Swapping residues on a nanobody against a DUF4911 protein

The target is a DUF4911 domain-containing protein from Bacillota.

Target sequence: MNLFISSKEYDYHTLVKVAEMAGLAGVVGFHQAGDDYLVTFPDSDKTEALIADYKGRLKDLENNIWSH

Starting nanobody, numbered sequentially along the chain: QVQLQESGGGLVQPGGSLRLSCAASGFTISTYAMGWFRQAPGKEREFVAASYVRVGVKNYADSVKGRFTISTDNAKNTVYLQMNSLNSGDTAVYYCAAARPGIFVESDKDDYNYWGQGTQVTVSS

The structures and the effect of every swap are computed predictions, not measurements.

Q: Which direction does binding move with G102→R?

A: Sharply downward, in the prediction. G102, in the binder's CDR3 loop, makes a backbone-to-backbone hydrogen bond with target S6. With arginine there, the binder can no longer be placed reliably. Two backbones this close may leave little room for a side chain.

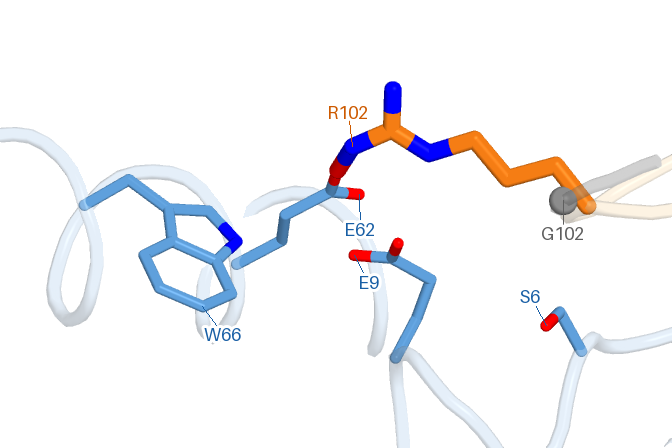
G102→R near target S6, E9, E62 and W66, with the old side chain in gray, the new one in orange and target residues in blue. Throughout, dashed lines are the polar contacts of just the one model drawn; a bond that most other predictions lack is treated as absent in the text.

Q: Should I expect Y52→H + F104→Y to boost binding?

A: No, expect a steep decline. Y52 in CDR2 rests against target F4 and hydrogen-bonds to target D36. F104 in CDR3 meets the same F4 through both packing and a backbone hydrogen bond. The candidate has no dependable bound structure, and either swap could be responsible.

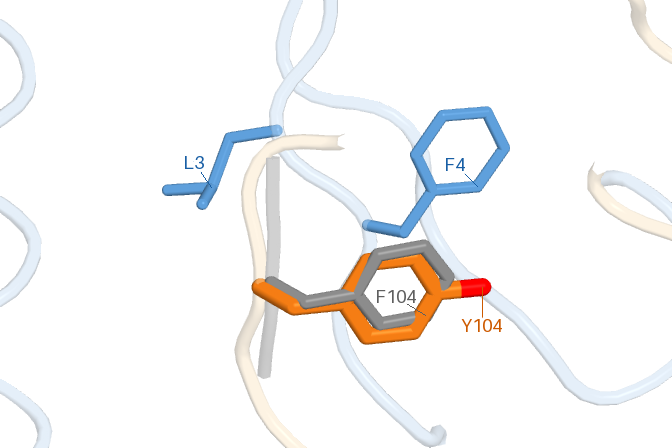
F104→Y beside target L3 and F4.

Q: Does V105→I make the binder–target association less stable?

A: Yes, it is predicted to be far less stable. V105 in CDR3 lies against target M1 and L3. Isoleucine adds just one carbon, yet the binding arrangement becomes uncertain, which suggests that size matters at this spot.

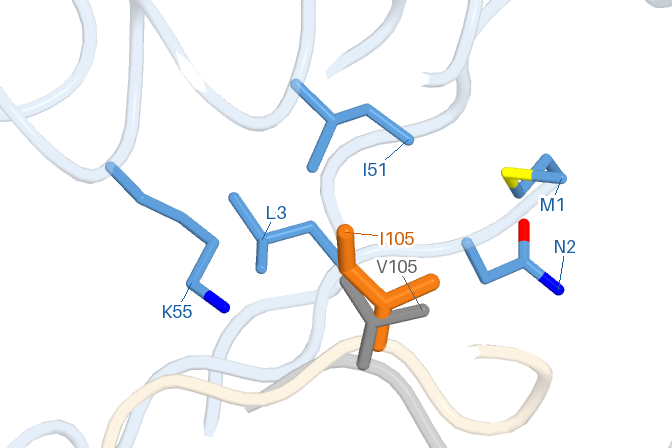
V105→I among target M1, N2, L3, I51 and K55.

Q: R54→G: keep or toss, binding-wise?

A: Toss; predicted binding worsens greatly. R54 in CDR2 forms a salt bridge with target D36, and the glycine version finds no convincing fit. Glycine both removes the side chain and makes a loop more flexible, so the lost charge need not be the cause.

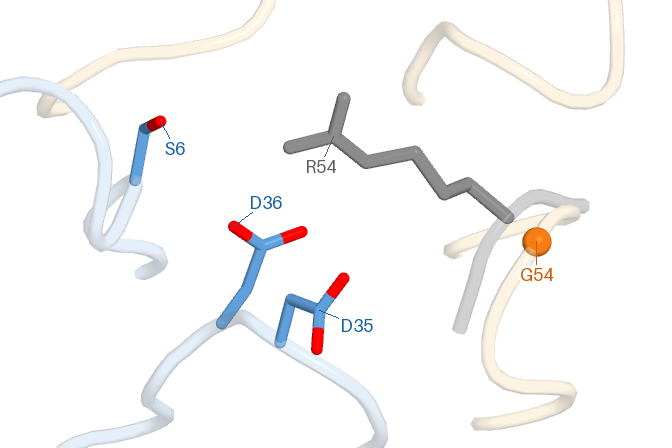
R54→G near target S6, D35 and D36.

Q: E106→Q would impair recognition of the target. True?

A: Not true; recognition is predicted to improve, and this candidate becomes the current lead. Both side chains lean on target F4 from CDR3, and a neutral amide may suit that aromatic neighbor better than a negative charge. Nearby, binder I103 gains contact with target I5 and loses it with target K59.

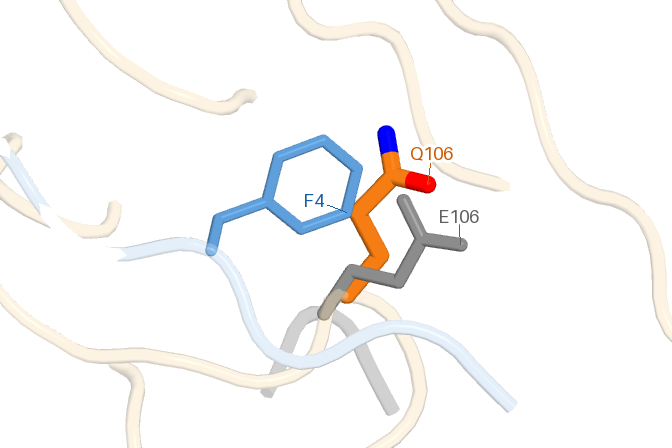
E106→Q beside target F4.

Q: In short, what is the expected effect of G102→S on binding?

A: It is expected to diminish binding severely. Glycine's backbone bond to target S6 gives way to a complex too uncertain to interpret. Serine is small, so this position may need glycine's lack of a side chain, or the backbone angles it allows.

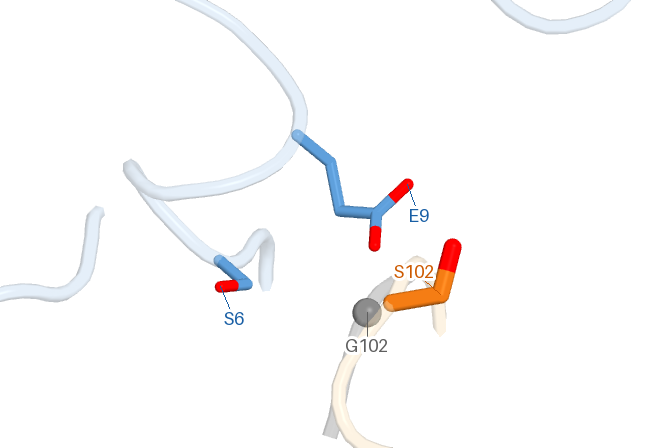
G102→S near target S6 and E9.

Q: Which way does binding go with R54→T + D111→H?

A: Far downward, as modelled. The current lead has salt bridges from R54 to target D36 and from D111, in CDR3, to target K55. This candidate replaces both binder charges and has no trustworthy placement. The two effects cannot be separated here.

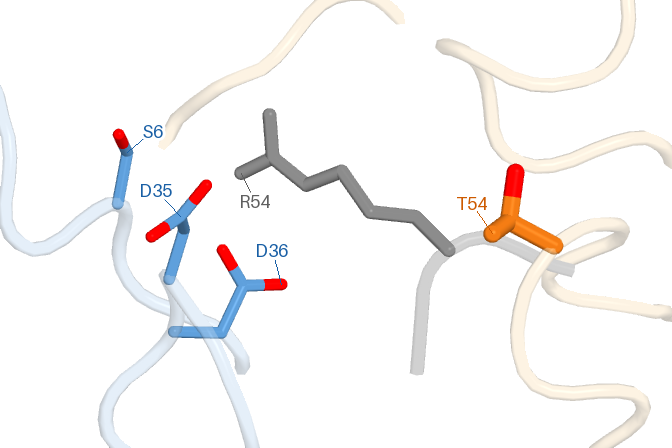
R54→T, laid onto the earlier design's pose, near target S6, D35 and D36.

Q: Should I expect a boost from R54→S + D108→G?

A: No, expect a large decline. Serine replaces the arginine that pairs with target D36, while glycine replaces a CDR3 aspartate that pairs with target K55. No clear binding mode emerges, and neither swap can be singled out.

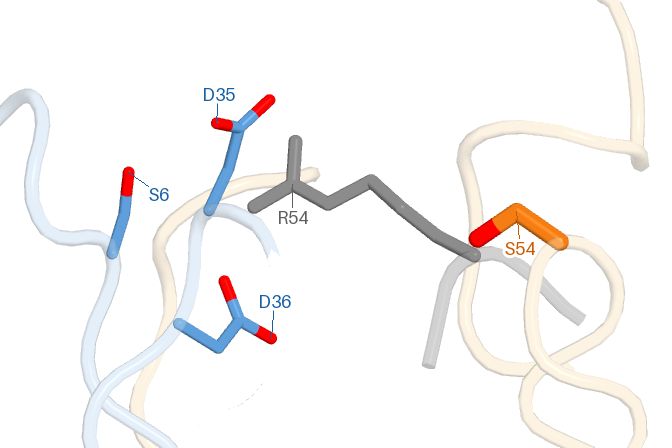
R54→S, overlaid on the earlier design's pose, with target S6, D35 and D36.

Q: Does F104→L make the association less stable?

A: Yes, much less stable in the prediction. Binder F104 holds target F4 through packing and a backbone bond, whereas the leucine version cannot be positioned with confidence. Leucine is also hydrophobic, so the flat ring's shape or size probably matters.

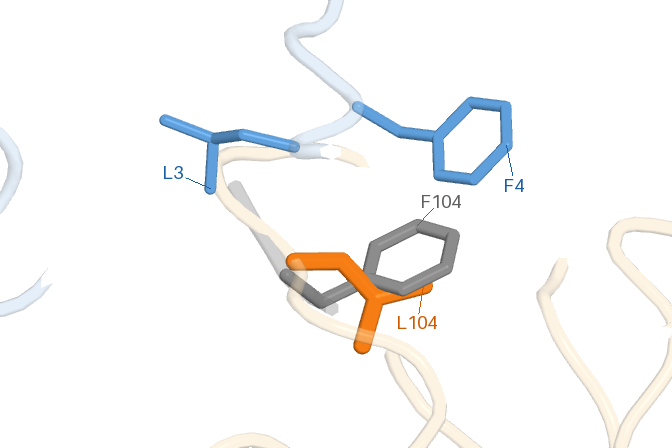
F104→L beside target L3 and F4.

Q: D111→T: keep or toss?

A: Toss; computed binding is far worse. Binder D111 forms a salt bridge with K55 on a target helix, and with threonine the complex is poorly defined. This swap comes alone, which points to that charge pair as an important anchor.

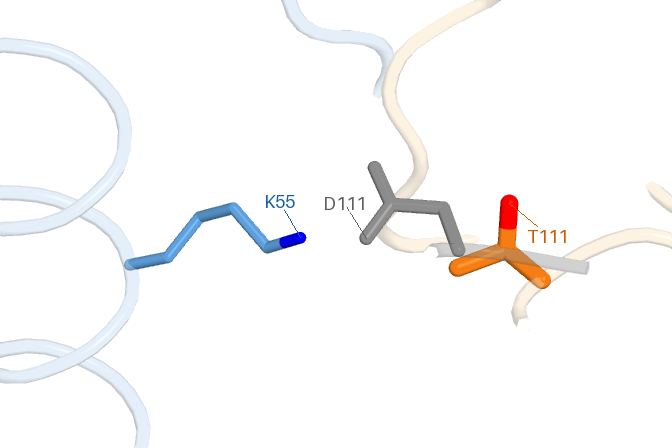
D111→T near target K55.

Q: R54→N + V105→T would impair recognition. True?

A: Not true; predicted recognition improves, and both swaps join E106→Q in the current lead. Binder N54 only grazes target D35 and D36, so the old salt bridge is dispensable here. V105 had been touching target M1, L3 and I51, and the similarly sized threonine keeps L3 and I51. These contacts don't explain the gain, and neither swap can claim it alone.

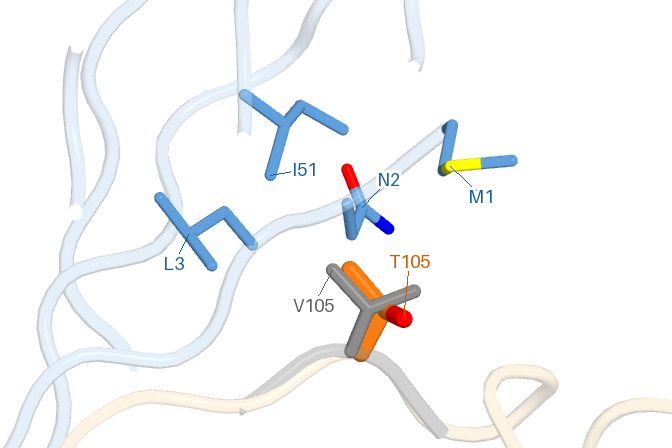
V105→T among target M1, N2, L3 and I51.

Q: Briefly, what should T105→L do to binding?

A: It is expected to diminish binding. Leucine keeps threonine's contacts with target L3 and I51 and also reaches M1, but touching more is not necessarily fitting better. Together with the earlier isoleucine, this suggests a preference for a compact side chain.

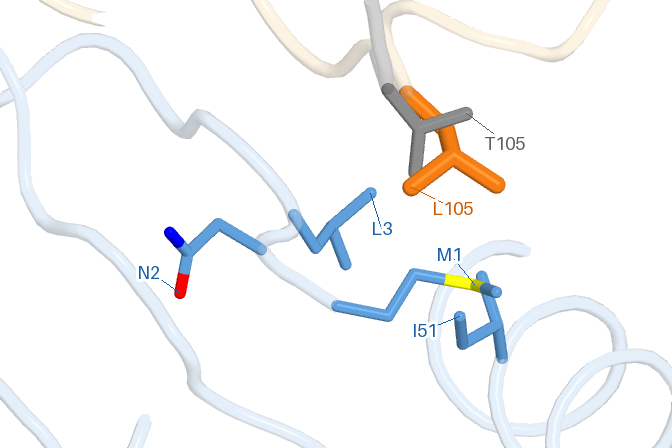
T105→L with target M1, N2, L3 and I51.

Q: Which direction does binding move with N54→D?

A: Steeply downward, by prediction. Binder N54 sits at the fringe of target D35 and D36, and the aspartate version has no reliable bound arrangement. The shape hardly changes, so repulsion from those two acidic residues is a plausible cause.

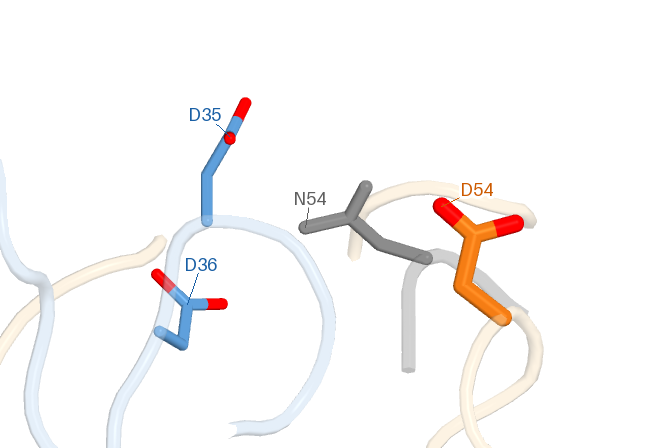
N54→D near target D35 and D36.

Q: Should I expect Y52→L + F104→Y to boost binding?

A: No, expect a major decline. Both original binder residues press against target F4. Leucine cannot reproduce the tyrosine side chain's ability to hydrogen-bond with target D36, and position 104 acquires a polar hydroxyl. The resulting structure is too uncertain to show which matters more.

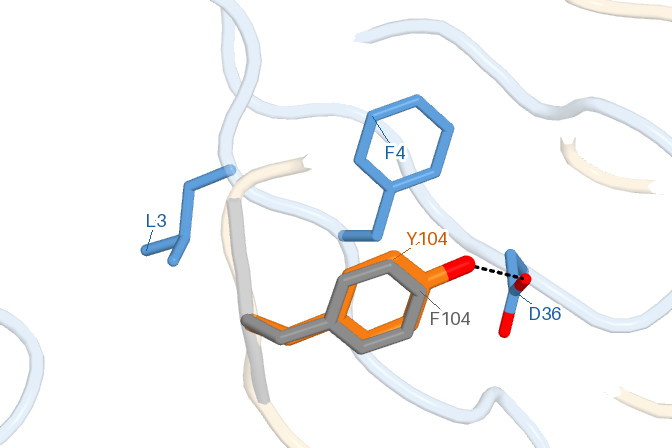
F104→Y with target L3, F4 and D36.

Q: Does S107→Y make the association less stable?

A: No, predicted stability is about the same. S107 in CDR3 just brushes target M1, while tyrosine settles against both M1 and E48. The added contact brings no clear benefit, and the current lead keeps serine.

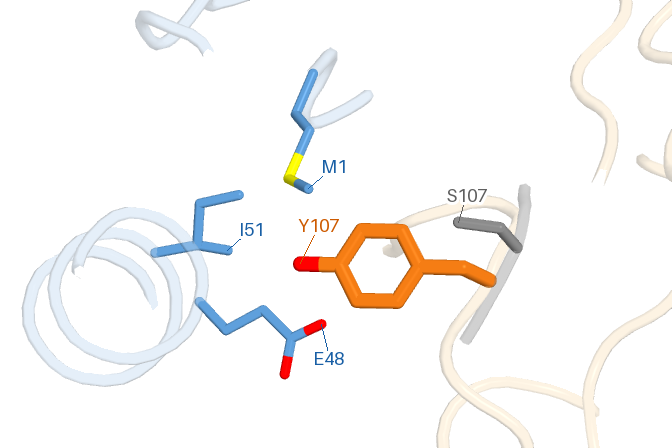
S107→Y near target M1, E48 and I51.

Q: F104→L, this time on the current lead: keep or toss?

A: Toss; modelled binding again worsens drastically. Phenylalanine's packing and backbone bond with target F4 give way to an unresolved binding mode. The swaps at binder positions 54 and 105 apparently leave the ring just as necessary.

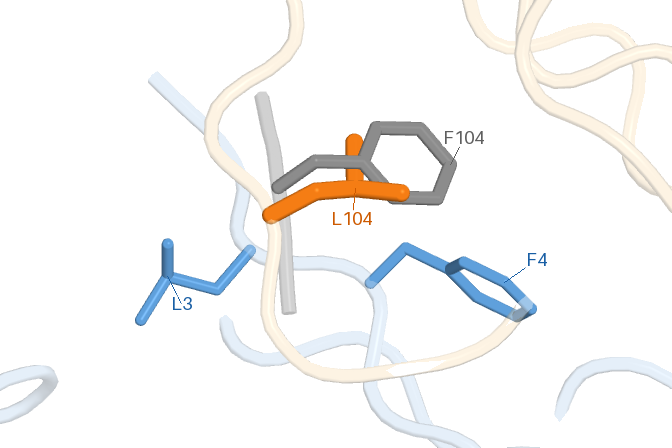
F104→L next to target L3 and F4.

Q: G102→L would impair recognition. True?

A: True, recognition is predicted to suffer badly. As with arginine and serine, no credible complex remains once the glycine bonded to target S6 is replaced. Charged, polar and hydrophobic side chains fare alike, which implicates space or backbone geometry.

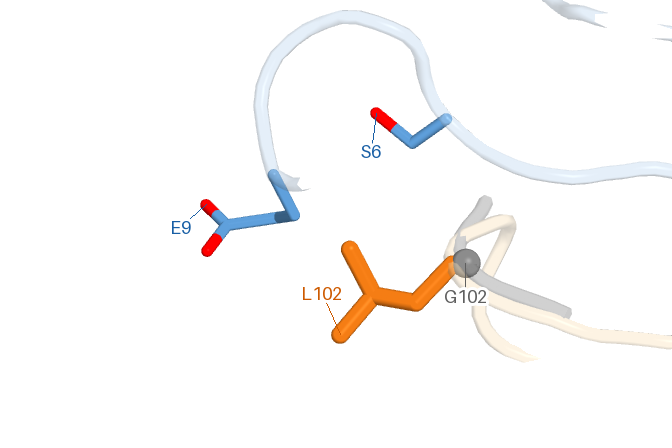
G102→L near target S6 and E9.

Q: What is the expected effect of I103→M?

A: It is expected to enhance binding, and the swap enters the current lead. I103 in CDR3 lies against target helix residues K55 and L58. Methionine keeps both and adds target Y10 and K59. Its longer, unbranched chain probably reaches further across this surface, where even lysines offer nonpolar stems to rest on.

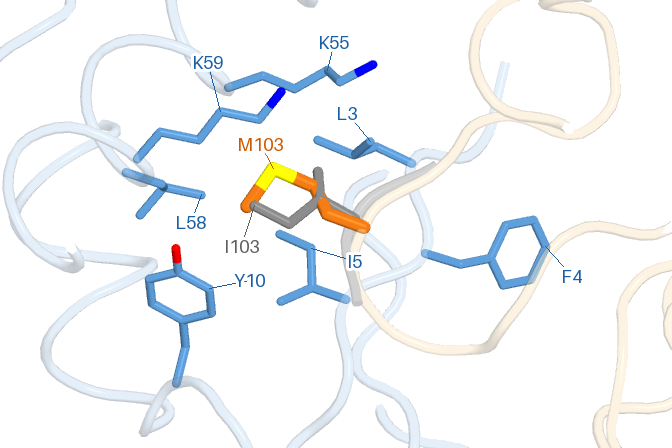
I103→M among target residues including Y10, K55, L58 and K59.

Q: Which way does binding go with Y52→W + G102→N?

A: A long way down, according to the prediction. Tryptophan enlarges the residue that meets target F4 and D36, and asparagine replaces the glycine bonded to target S6. The binder's placement becomes unreliable. Earlier candidates make the glycine swap a likely contributor, but tryptophan's share is unknown.

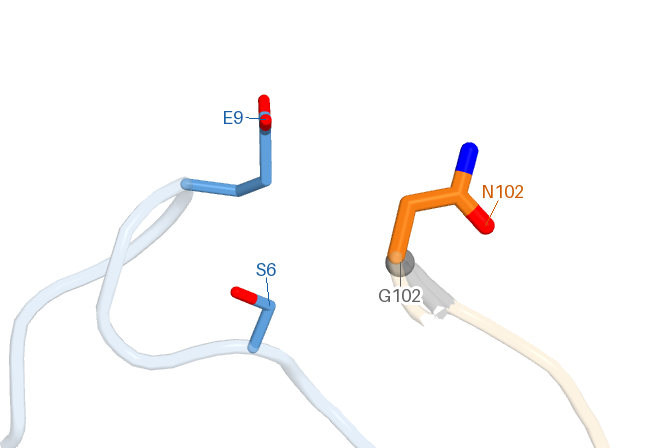
G102→N near target S6 and E9.

The best design overall carries R54→N + I103→M + V105→T + E106→Q. It is predicted to bind far better than the starting nanobody, and its interface is modelled with confidence.

Final sequence: QVQLQESGGGLVQPGGSLRLSCAASGFTISTYAMGWFRQAPGKEREFVAASYVNVGVKNYADSVKGRFTISTDNAKNTVYLQMNSLNSGDTAVYYCAAARPGMFTQSDKDDYNYWGQGTQVTVSS

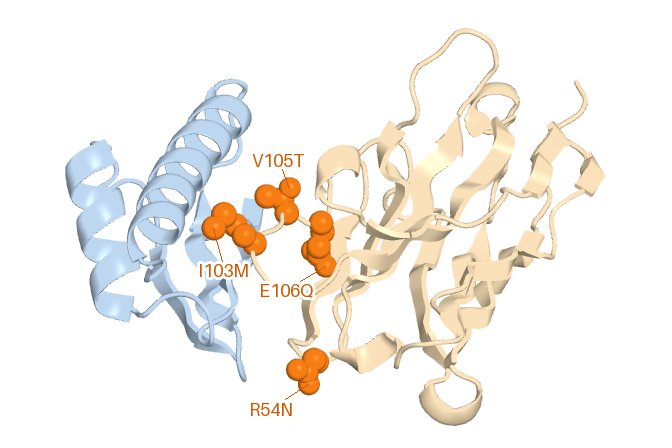
The whole final complex, with the target in pale blue, the binder in pale orange and the side chains that differ from the start as orange spheres.

So what does this target want from a binder? The predictions favor a CDR3 that pairs its backbone with the target's first strand, G102 with target S6 and F104 with target F4. They favor keeping glycine at 102 and phenylalanine at 104. Target F4 is the hub, surrounded also by binder Y52, V55, V57 and Q106, with neutral glutamine preferred to glutamate at 106. Y52 adds a hydrogen bond to target D36 and looks worth keeping, although it is never swapped on its own.

Along the target helix, the predictions favor a long, flexible, hydrophobic methionine at binder position 103 and an aspartate at 111 to pair with target K55. Binder position 105 suits a compact residue against target L3 and I51, and threonine there does well together with asparagine at 54.

They argue against any side chain tried at binder position 102, leucine at 104, the bulkier isoleucine or leucine at 105, and losing the charge at 111. At binder position 54, they disfavor glycine, as well as a negative charge facing target D35 and D36.